The target is phycobilisome degradation protein NblA from Nostoc: MNEYDYLRAFVMERFDSEVTTEVDPLHDQHKLLLLQKNYLEAARLETLRDRILQELYIKRARAEEIINWLSLDNQLRRECTT

The starting antibody Fv, with heavy (HC) and light (LC) chains each numbered sequentially: VH: EVQLQQSGAELVRPGALVKLSCKASGFTFAIHSMHWVKQRPEQGLEWIGRIFPLTGNTIYDPKFQGKASITADTSSNTAYLQLSSLTSEDTAVYYCARVNQPSGGYALDYWGQGTSVTVSS VL: DIQMTQSPASLSVSVGETVTITCRASENIRNELAWYQQKQGKSPQLLVYAASNLADGVPSRFSGSGSGTQYSLKINSLQSEDFGNYYCQHFIRSPTRTFGGGTKLEIK

In silico complex, binder last:
């Protein structure tokens, strides 16, 4: 296995951790607001939660793209060695 | 070839503690999250939690916090599930499984054969 | 936590028929959904990941589809070896309720 596989694994692990710490608690708070019949604040929280999750997905995709580009670049440089 | 070999069946008393093992081979253990899944007789699948072996970071279903403890030993390529304060509700088959690859979408692509735990009074 | 509702709970069908199993999530899970097959007495096996991608070695008669909160597993031209239990799973949005309740597929 190579270093790029380790970087890809770390990106996924970070994503799992960030969803668990930043998104899942908002899900629990959303349930509480619905039980309290606070529908306006529940809708605002839902929008915030979805935006945060979208940003986490974008962050994951950008990191994966960079790693893939670095892996390809490193492979091309090795093929050009004497 | 990817293999997950689980430890043998356990017959234990209520209140006891058991530690199950899942030995991995055929892949880079340190960078694949290892998951544990419970299946009671004639029941569906319940997710217990997972560990990322390289860092030791764990995530648990809240139902299993305080019940389950997941560890991994990268020198032996083995993940462990410890179950404490056993009751009849813990009687089940326990599976370990790995995430299918380090990047992209994930799923549990390889599963161990399962370990039967029977808690008898 | 995200509720995963899988339907139907059981199906009795004949070889050669086409079957659709549905998994509904209580919230948008952004295609982070897998399908598994568990034959009697065996460990689960991965069929589909990321909603629509077939795992290696899975016959093309299986297909996954869906987005948002609704996902389906379709089995075209059912074979005798396809009988068993089917589960959907969501991982990343909420670890607390990751599996659907399952679908038992039986020979009619």
């Amino acid at each position: 296995m190579n270093e790029y596989d380790y970087l890809r694994a770390f990106v996924m692990e970070r994503f799992d951790s960030e969803v668990t710490t930043e998104v899942d608690p908002l899900h629990d708070q959303h349930k509480l607001l619905l039980l309290q019949k606070n529908y306006l604040e529940a809708a605002r929280l839902e929008t915030l939660r979805d935006r945060i999750l979208q940003e986490l997905y974008i962050k994951r995709a950008r990191a994966e793209e960079i790693i893939n580009w670095l892996s390809l670049d490193n492979q091309l440089r090795r093929e050009c060695t004497t | 070839e990817v293999q997950l070999q689980q430890s043998g069946a356990e017959l234990v008393r209520p209140g006891a503690l058991v530690k199950l093992s899942c030995k991995a081979s055929g892949f880079t253990f340190a960078i694949h999250s290892m998951h544990w899944v419970k299946q009671r007789p004639e029941q569906g699948l319940e997710w217990i939690g997972r560990i990322f072996p390289l860092t030791g970071n764990t995530i648990y279903d809240p139902k299993f916090q305080g019940k389950a403890s997941i560890t991994a030993d990268t020198s032996s390529n083995t993940a462990y599930l410890q179950l404490s304060s056993l009751t009849s509700e813990d009687t089940a088959v326990y599976y370990c499984a790995r995430v299918n690859q380090p990047s992209g979408g994930y799923a549990l692509d390889y599963w161990g054969q399962g370990t039967s735990v029977t808690v008898s009074s | 936590d995200i509720q995963m509702t899988q339907s139907p709970a059981s199906l009795s069908v004949s070889v050669g028929e086409t079957v659709t199993i549905t998994c509904r999530a209580s919230e948008n899970i952004r295609n982070e959904l897998a399908w598994y097959q568990q034959k009697q007495g065996k460990s689960p096996q991965l069929l589909v990941y990321a909603a629509s991608n077939l795992a290696d070695g899975v016959p093309s008669r299986f297909s996954g589809s869906g987005s948002g909160t609704q996902y389906s597993l379709k089995i075209n031209s059912l074979q005798s070896e396809d009988f068993g239990n089917y589960y959907c799973q969501h991982f990343i949005r909420s670890p607390t309720r990751t599996f659907g309740g399952g679908t038992k597929l039986e020979i009619k």

All structures and binding effects described here are computed, not measured.

## Candidate 1

Three CDR-H3 mutations, HC Pro102 to Gln, Gly104 to Asp and Tyr106 to Asn, together underperform the starting design in silico. Originally HC Pro102 rests on target Arg8 and HC Tyr106 on target Met12. The candidate cannot be placed reliably, so losing these nonpolar surfaces is only a possible cause. The starting design remains the parent.

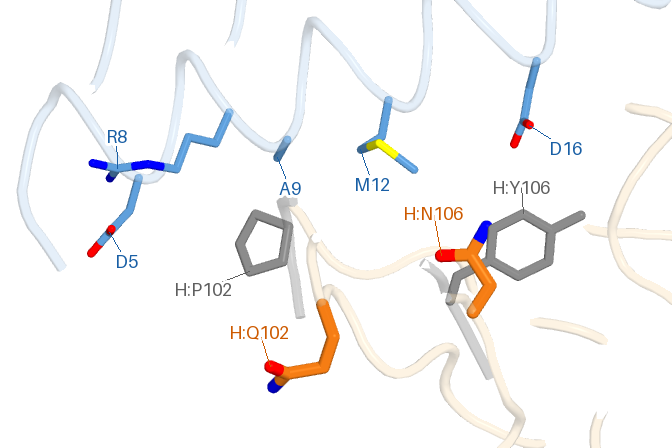
HC Tyr106 to Asn and Pro102 to Gln near target Arg8 and Met12, with old side chains gray, new ones orange and target residues blue. Here and below, any dashes link polar atoms that lie close in one sampled model; a bond that most other predictions lack is treated as absent in the text.

## Candidate 2

With HC Arg50 to Glu, LC Arg30 to Leu and LC Ile92 to Thr, the design scores below the parent and is dropped. No trustworthy pose emerges. HC Arg50, in CDR-H2, normally forms salt bridges with target Glu13 and Asp16, so charge reversal is a suspect, although LC Arg30 also gives up its hydrogen bond to target Gln54.

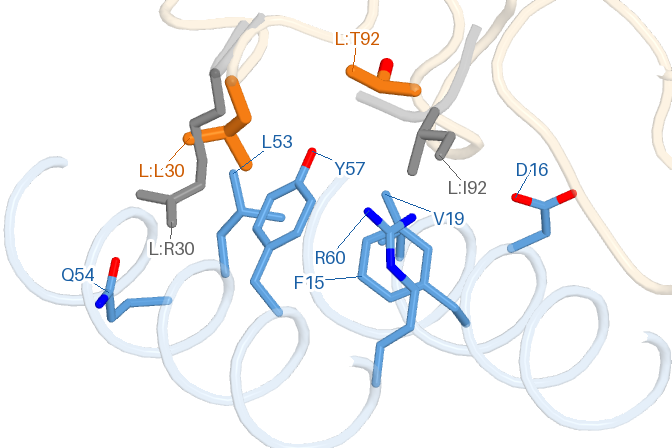
LC Arg30 to Leu and Ile92 to Thr, overlaid on the parent's pose near target Val19, Leu53, Gln54 and Tyr57.

## Candidate 3

HC Ile59 to Phe, HC Gly104 to Lys and LC Ser94 to Gly leave predicted binding about level. The pose shifts, the packing of HC residue 59 against target Asp16 and Thr20 disappears, and none of the new residues holds a contact. Why these losses cost so little is unclear. The parent stays.

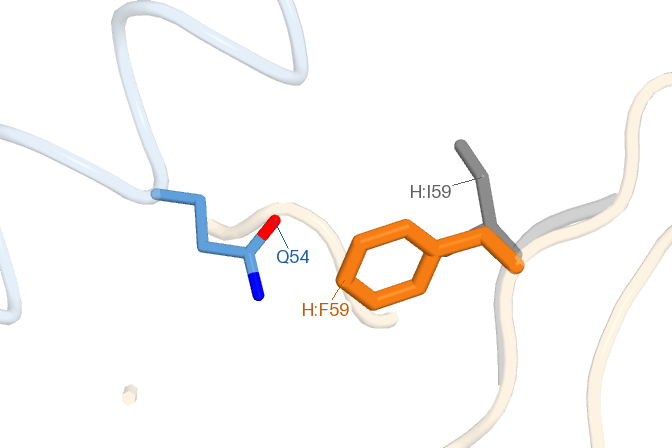
HC Ile59 to Phe and target Gln54, with the parent overlaid on the candidate's pose.

## Candidate 4

Pairing HC Asn57 to Arg with LC Arg30 to Tyr is predicted to boost binding, and this becomes the parent. In CDR-L1, LC Tyr30 keeps the packing on target Leu53 and Tyr57 but loses the hydrogen bond to Gln54. An aromatic ring plausibly suits that hydrophobic patch. HC Asn57 only grazed target Glu13, and the arginine has no stable partner in this model. Neither mutation can be credited alone.

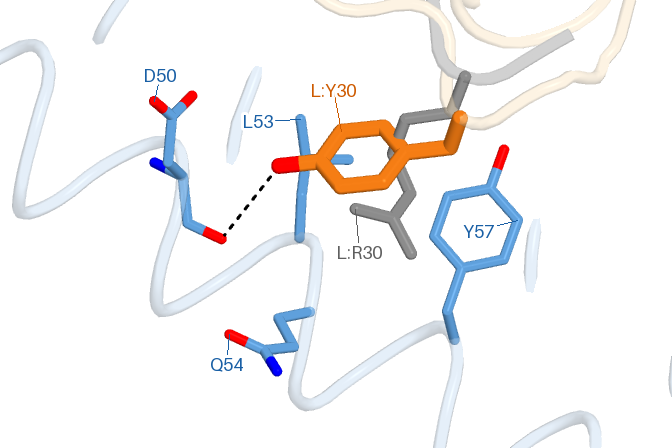
LC Arg30 to Tyr beside target Leu53, Gln54 and Tyr57.

## Candidate 5

HC Pro102 to Asn scores on a par with the parent and is not kept. The proline, which in this parent lies against target Met12, gives way to a side chain with no persistent contact. Its packing seems to contribute little.

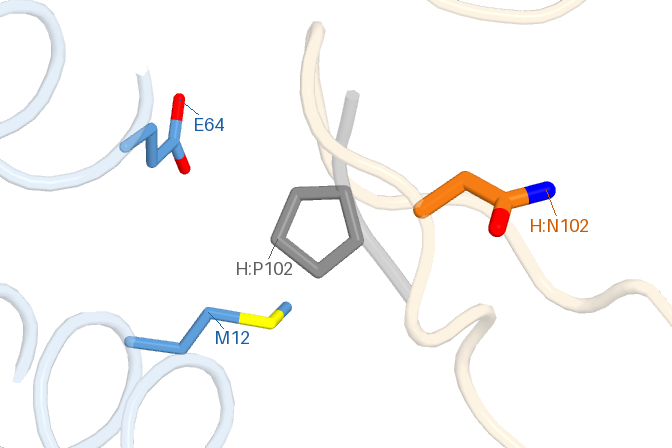
HC Pro102 to Asn with target Met12 and Glu64.

## Candidate 6

Combining HC Gln101 to Met, HC Pro102 to Asn and LC Ile92 to Val outperforms the parent in silico by a wide margin, and all three carry forward. Where HC Gln101 merely brushed target Asp5 and Arg8, methionine lies across Ala9, Met12 and Glu13, a good fit for a flexible nonpolar chain. HC Asn102 leaves target Met12 and hydrogen-bonds to the backbone of Asp5.

In CDR-L3, LC Val92 touches target Leu53 and Tyr57 more lightly than isoleucine did, while LC Glu32 gains a hydrogen bond to Tyr57. Since HC Asn102 was neutral alone, the gain presumably needs one or both of its companions.

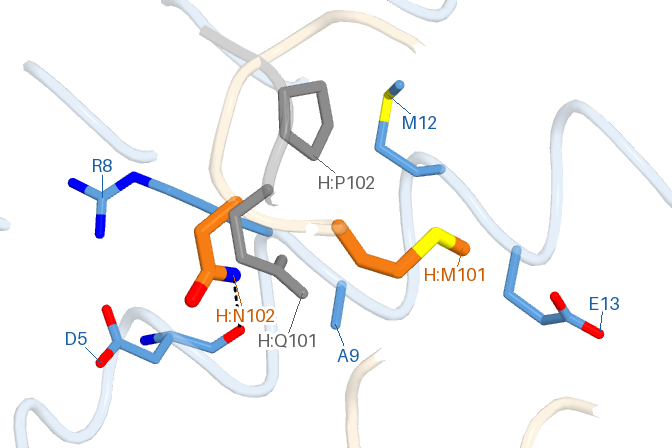
HC Pro102 to Asn and Gln101 to Met near target Asp5, Ala9, Met12 and Glu13, with the parent overlaid on the candidate's pose.

## Candidate 7

HC Gly104 to Arg is predicted to diminish binding sharply and is discarded. The glycine sits just within reach of target Met12, Arg60 and Glu64, yet arginine settles on none of them. HC Met101 loses target Glu13, and HC Asn102 its bond to the Asp5 backbone. The mutation probably disturbs the remodelled loop; lysine was tolerated here, but in an earlier loop and alongside other changes.

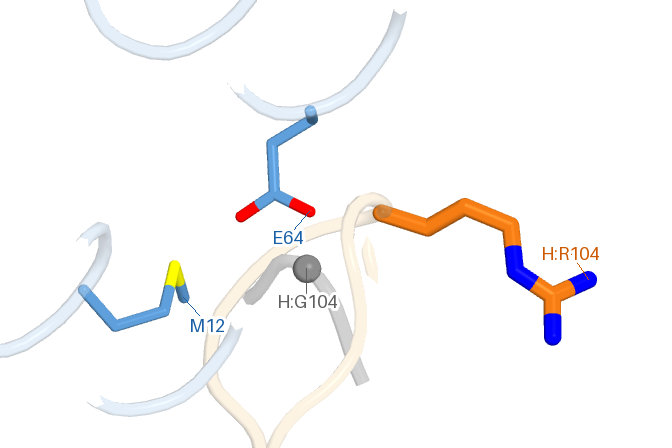
HC Gly104 to Arg near target Met12 and Glu64.

## Candidate 8

The set HC Phe52 to Leu, HC Arg57 to Phe and LC Ser94 to Ala scores below the parent, which is retained. In the parent, HC Phe52 covers target Ala9, Phe10 and Glu13, HC Arg57 now forms a salt bridge with Glu13, and LC Ser94 hydrogen-bonds to Thr20. The candidate docks differently, with HC Leu52 on target Ala43, HC Phe57 on Thr47, Asp50 and Arg51, and LC Ala94 on Tyr57. The lost contacts may together have anchored the pose.

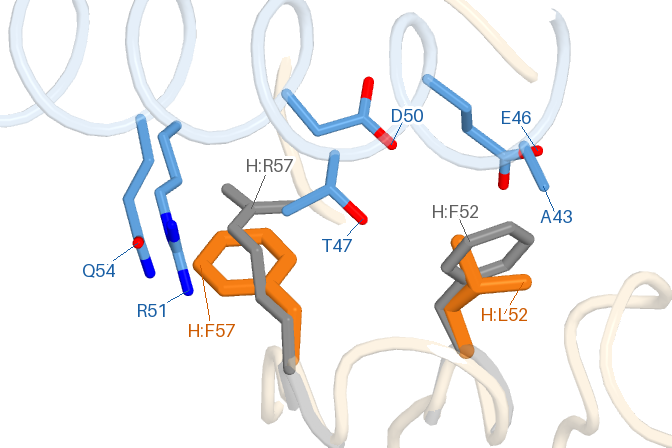
HC Arg57 to Phe and Phe52 to Leu near target Ala43, Thr47, Asp50 and Arg51, with the parent overlaid on the candidate's pose.

## Candidate 9

HC Phe52 to Tyr, LC Glu27 to Asp and LC Arg93 to Lys jointly underperform in silico and are set aside. HC Tyr52 keeps target Glu13 but loses Ala9 and Phe10, perhaps because its hydroxyl fits poorly there. LC Asp27 preserves the salt bridge to target Arg49. LC Lys93 still leans on target His27, without the arginine's hydrogen bond to it or salt bridge to Asp24.

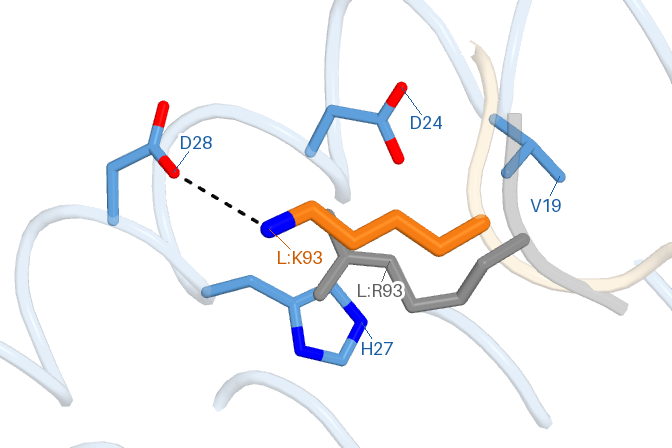
LC Arg93 to Lys near target Asp24 and His27.

## Candidate 10

LC Arg93 to Asn makes little difference to predicted binding, so the parent stands. Asparagine only skims target Asp24 and His27, making the arginine's polar bonds look dispensable. This hints that the previous candidate's deficit arose elsewhere, possibly at HC residue 52.

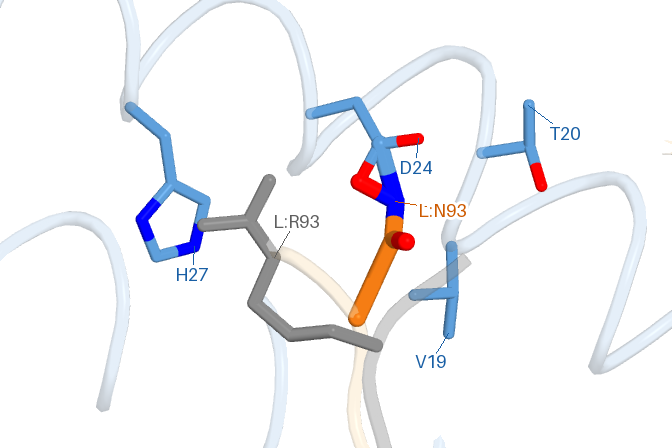
LC Arg93 to Asn near target Val19, Asp24 and His27.

## Candidate 11

LC Glu32 to Ala scores far below the parent and is not adopted. This CDR-L1 glutamate packs against target Tyr57, hydrogen-bonds to it and forms a salt bridge with Arg60; alanine keeps only a glancing contact with Tyr57. HC Asn102 also loses its bond to the target backbone, suggesting that the glutamate helps seat the whole Fv.

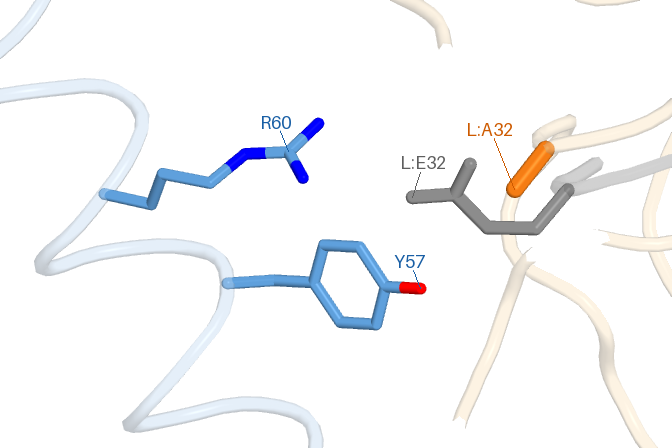
LC Glu32 to Ala opposite target Tyr57 and Arg60.

## Candidate 12

Together, HC Gly104 to Asn and LC Glu27 to Arg are predicted to diminish binding, and neither is kept. At LC residue 27, the salt bridge to target Arg49 becomes a close approach of positive charges. HC Asn104 finds no lasting partner, and HC Met101 slips off target Met12 and Glu13. Either repulsion or a disturbed loop could be responsible.

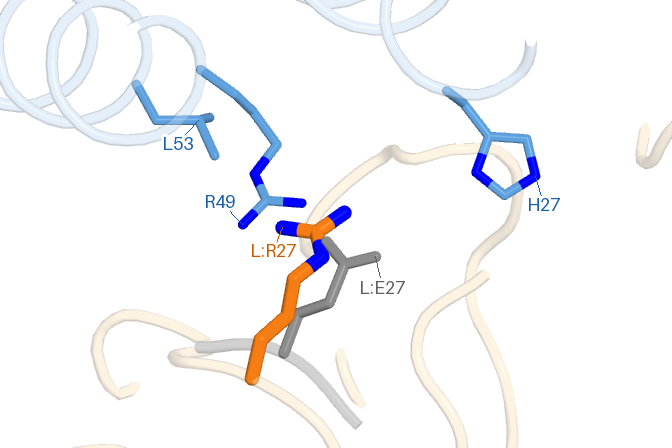
LC Glu27 to Arg near target His27, Arg49 and Leu53.

## Candidate 13

A candidate carrying HC Ile31 to Val, LC Tyr30 to Val and LC Arg97 to Thr badly underperforms in silico, leaving the parent in place. The original residues pack on target Asp5 and Tyr6, cover Leu53 and Tyr57, and form a salt bridge with Asp16, respectively. Smaller side chains may weaken all these sites, but the pose is too uncertain to apportion the loss.

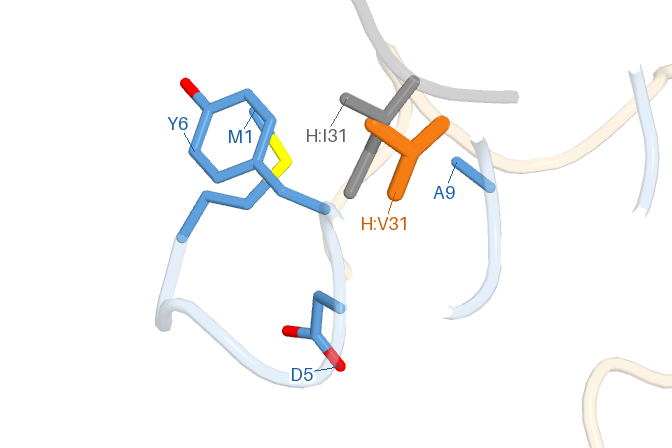
HC Ile31 to Val near target Asp5, Tyr6 and Ala9.

## Candidate 14

HC Ile59 to Thr scores above the parent and replaces it. Isoleucine was only loosely touching target Asp16 and Thr20, and threonine just grazes Asp16. Nearby, however, HC Arg57 gains packing and a salt bridge with Asp16. A smaller, more polar neighbour may help the arginine reach that carboxylate.

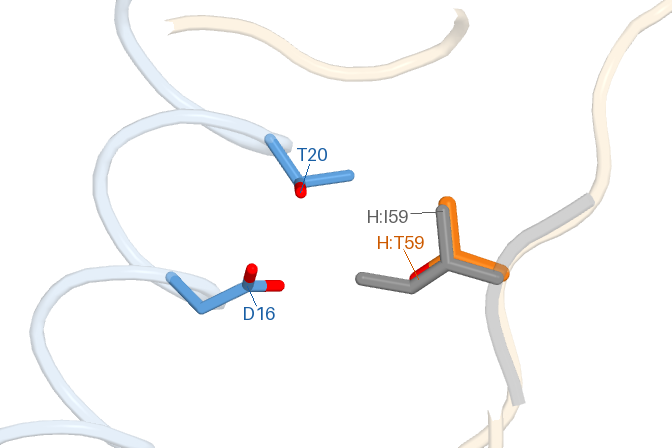
HC Ile59 to Thr beside target Asp16 and Thr20.

## Candidate 15

LC Glu32 to Ala, now on the HC Thr59 parent, again causes a steep drop in predicted binding and is rejected. The hydrogen bond to target Tyr57 and salt bridge to Arg60 vanish, as does the bond from HC Asn102 to the Asp5 backbone. HC Tyr106 picks up target Arg60, apparently without compensating.

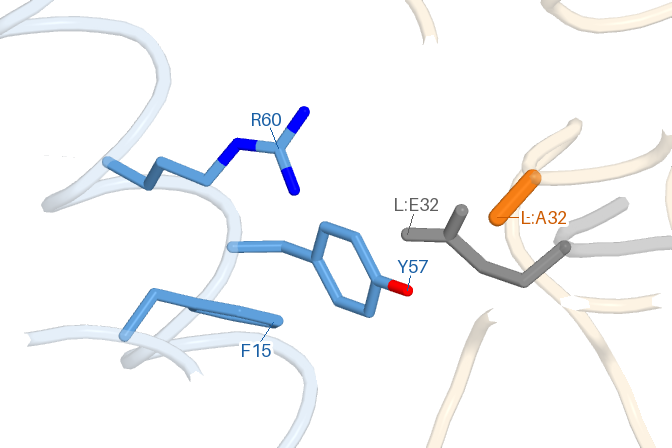
LC Glu32 to Ala with target Phe15, Tyr57 and Arg60.

## Candidate 16

HC Arg57 to Asn, LC Tyr30 to Arg and LC Glu32 to Gly score far below the parent, which is unchanged. The first two restore starting residues, and the third removes the partner of target Tyr57 and Arg60. No dependable pose results. Given the alanine results, losing LC Glu32 could suffice, so the reversions cannot be judged separately.

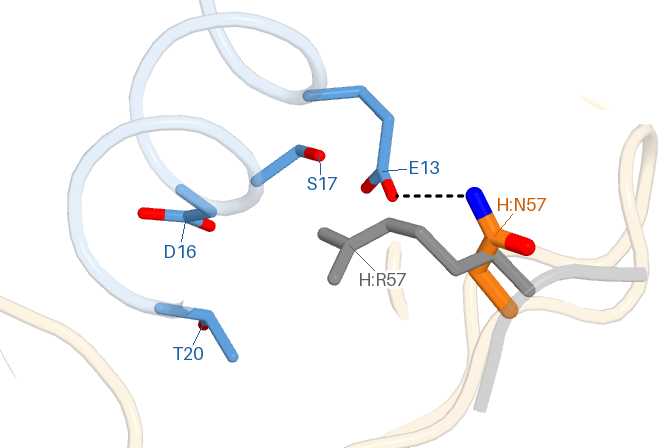
HC Arg57 to Asn near target Glu13, Asp16 and Ser17.

## Candidate 17

HC Arg57 to Glu is predicted to diminish binding greatly and is not retained. The arginine bridges target Glu13 and Asp16 and packs on Ser17, whereas glutamate puts a negative charge beside Glu13. Attraction has most likely become repulsion, though the result does not separate the two effects.

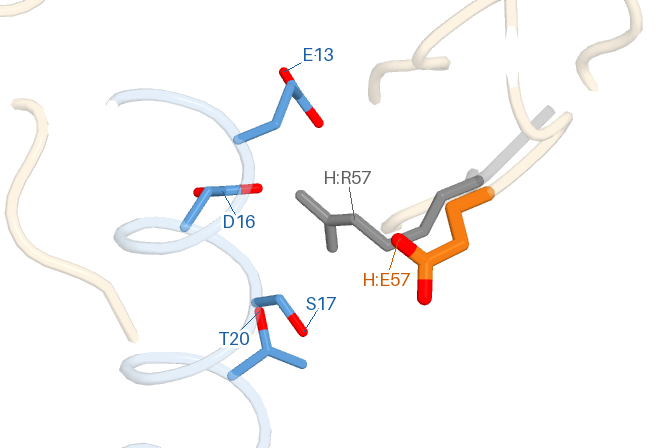
HC Arg57 to Glu facing target Glu13, Asp16 and Ser17.

## What the predictions favor

Candidate 14 is the best overall, far outperforming the start in silico with a confidently modelled interface. It carries HC Arg57, Thr59, Met101 and Asn102, and LC Tyr30 and Val92.

Its sequence is: VH: EVQLQQSGAELVRPGALVKLSCKASGFTFAIHSMHWVKQRPEQGLEWIGRIFPLTGRTTYDPKFQGKASITADTSSNTAYLQLSSLTSEDTAVYYCARVNMNSGGYALDYWGQGTSVTVSS VL: DIQMTQSPASLSVSVGETVTITCRASENIYNELAWYQQKQGKSPQLLVYAASNLADGVPSRFSGSGSGTQYSLKINSLQSEDFGNYYCQHFVRSPTRTFGGGTKLEIK

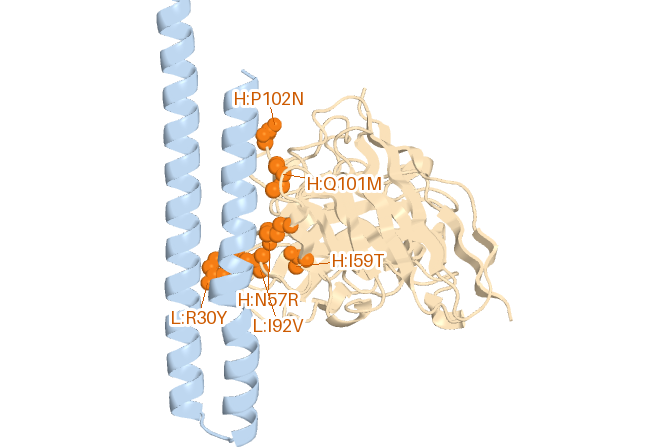
The final complex, with the target pale blue, the binder pale orange and mutated side chains as orange spheres.

The predictions favor charge complementarity at two helical sites. Target Tyr57 and Arg60 call for an acidic hydrogen-bond acceptor, LC Glu32. Target Glu13 and Asp16 call for positive charge from HC Arg57, helped by the small polar HC Thr59 and accompanied by HC Arg50 and LC Arg97. Single mutations support positions 32, 57 and 59 directly.

Evidence for the rest comes mainly from combinations. It favors nonpolar cover of target Ala9 and Met12 by HC Phe52, Met101 and Tyr106, an aromatic LC Tyr30 on target Leu53 and Tyr57, HC Asn102 at the target's Asp5 backbone, and an acidic LC residue 27 facing target Arg49. LC Arg93 appears replaceable. The models argue against truncating LC Glu32, placing acids opposite target Glu13 and Asp16 or arginine at LC residue 27, and enlarging HC Gly104 in the final loop.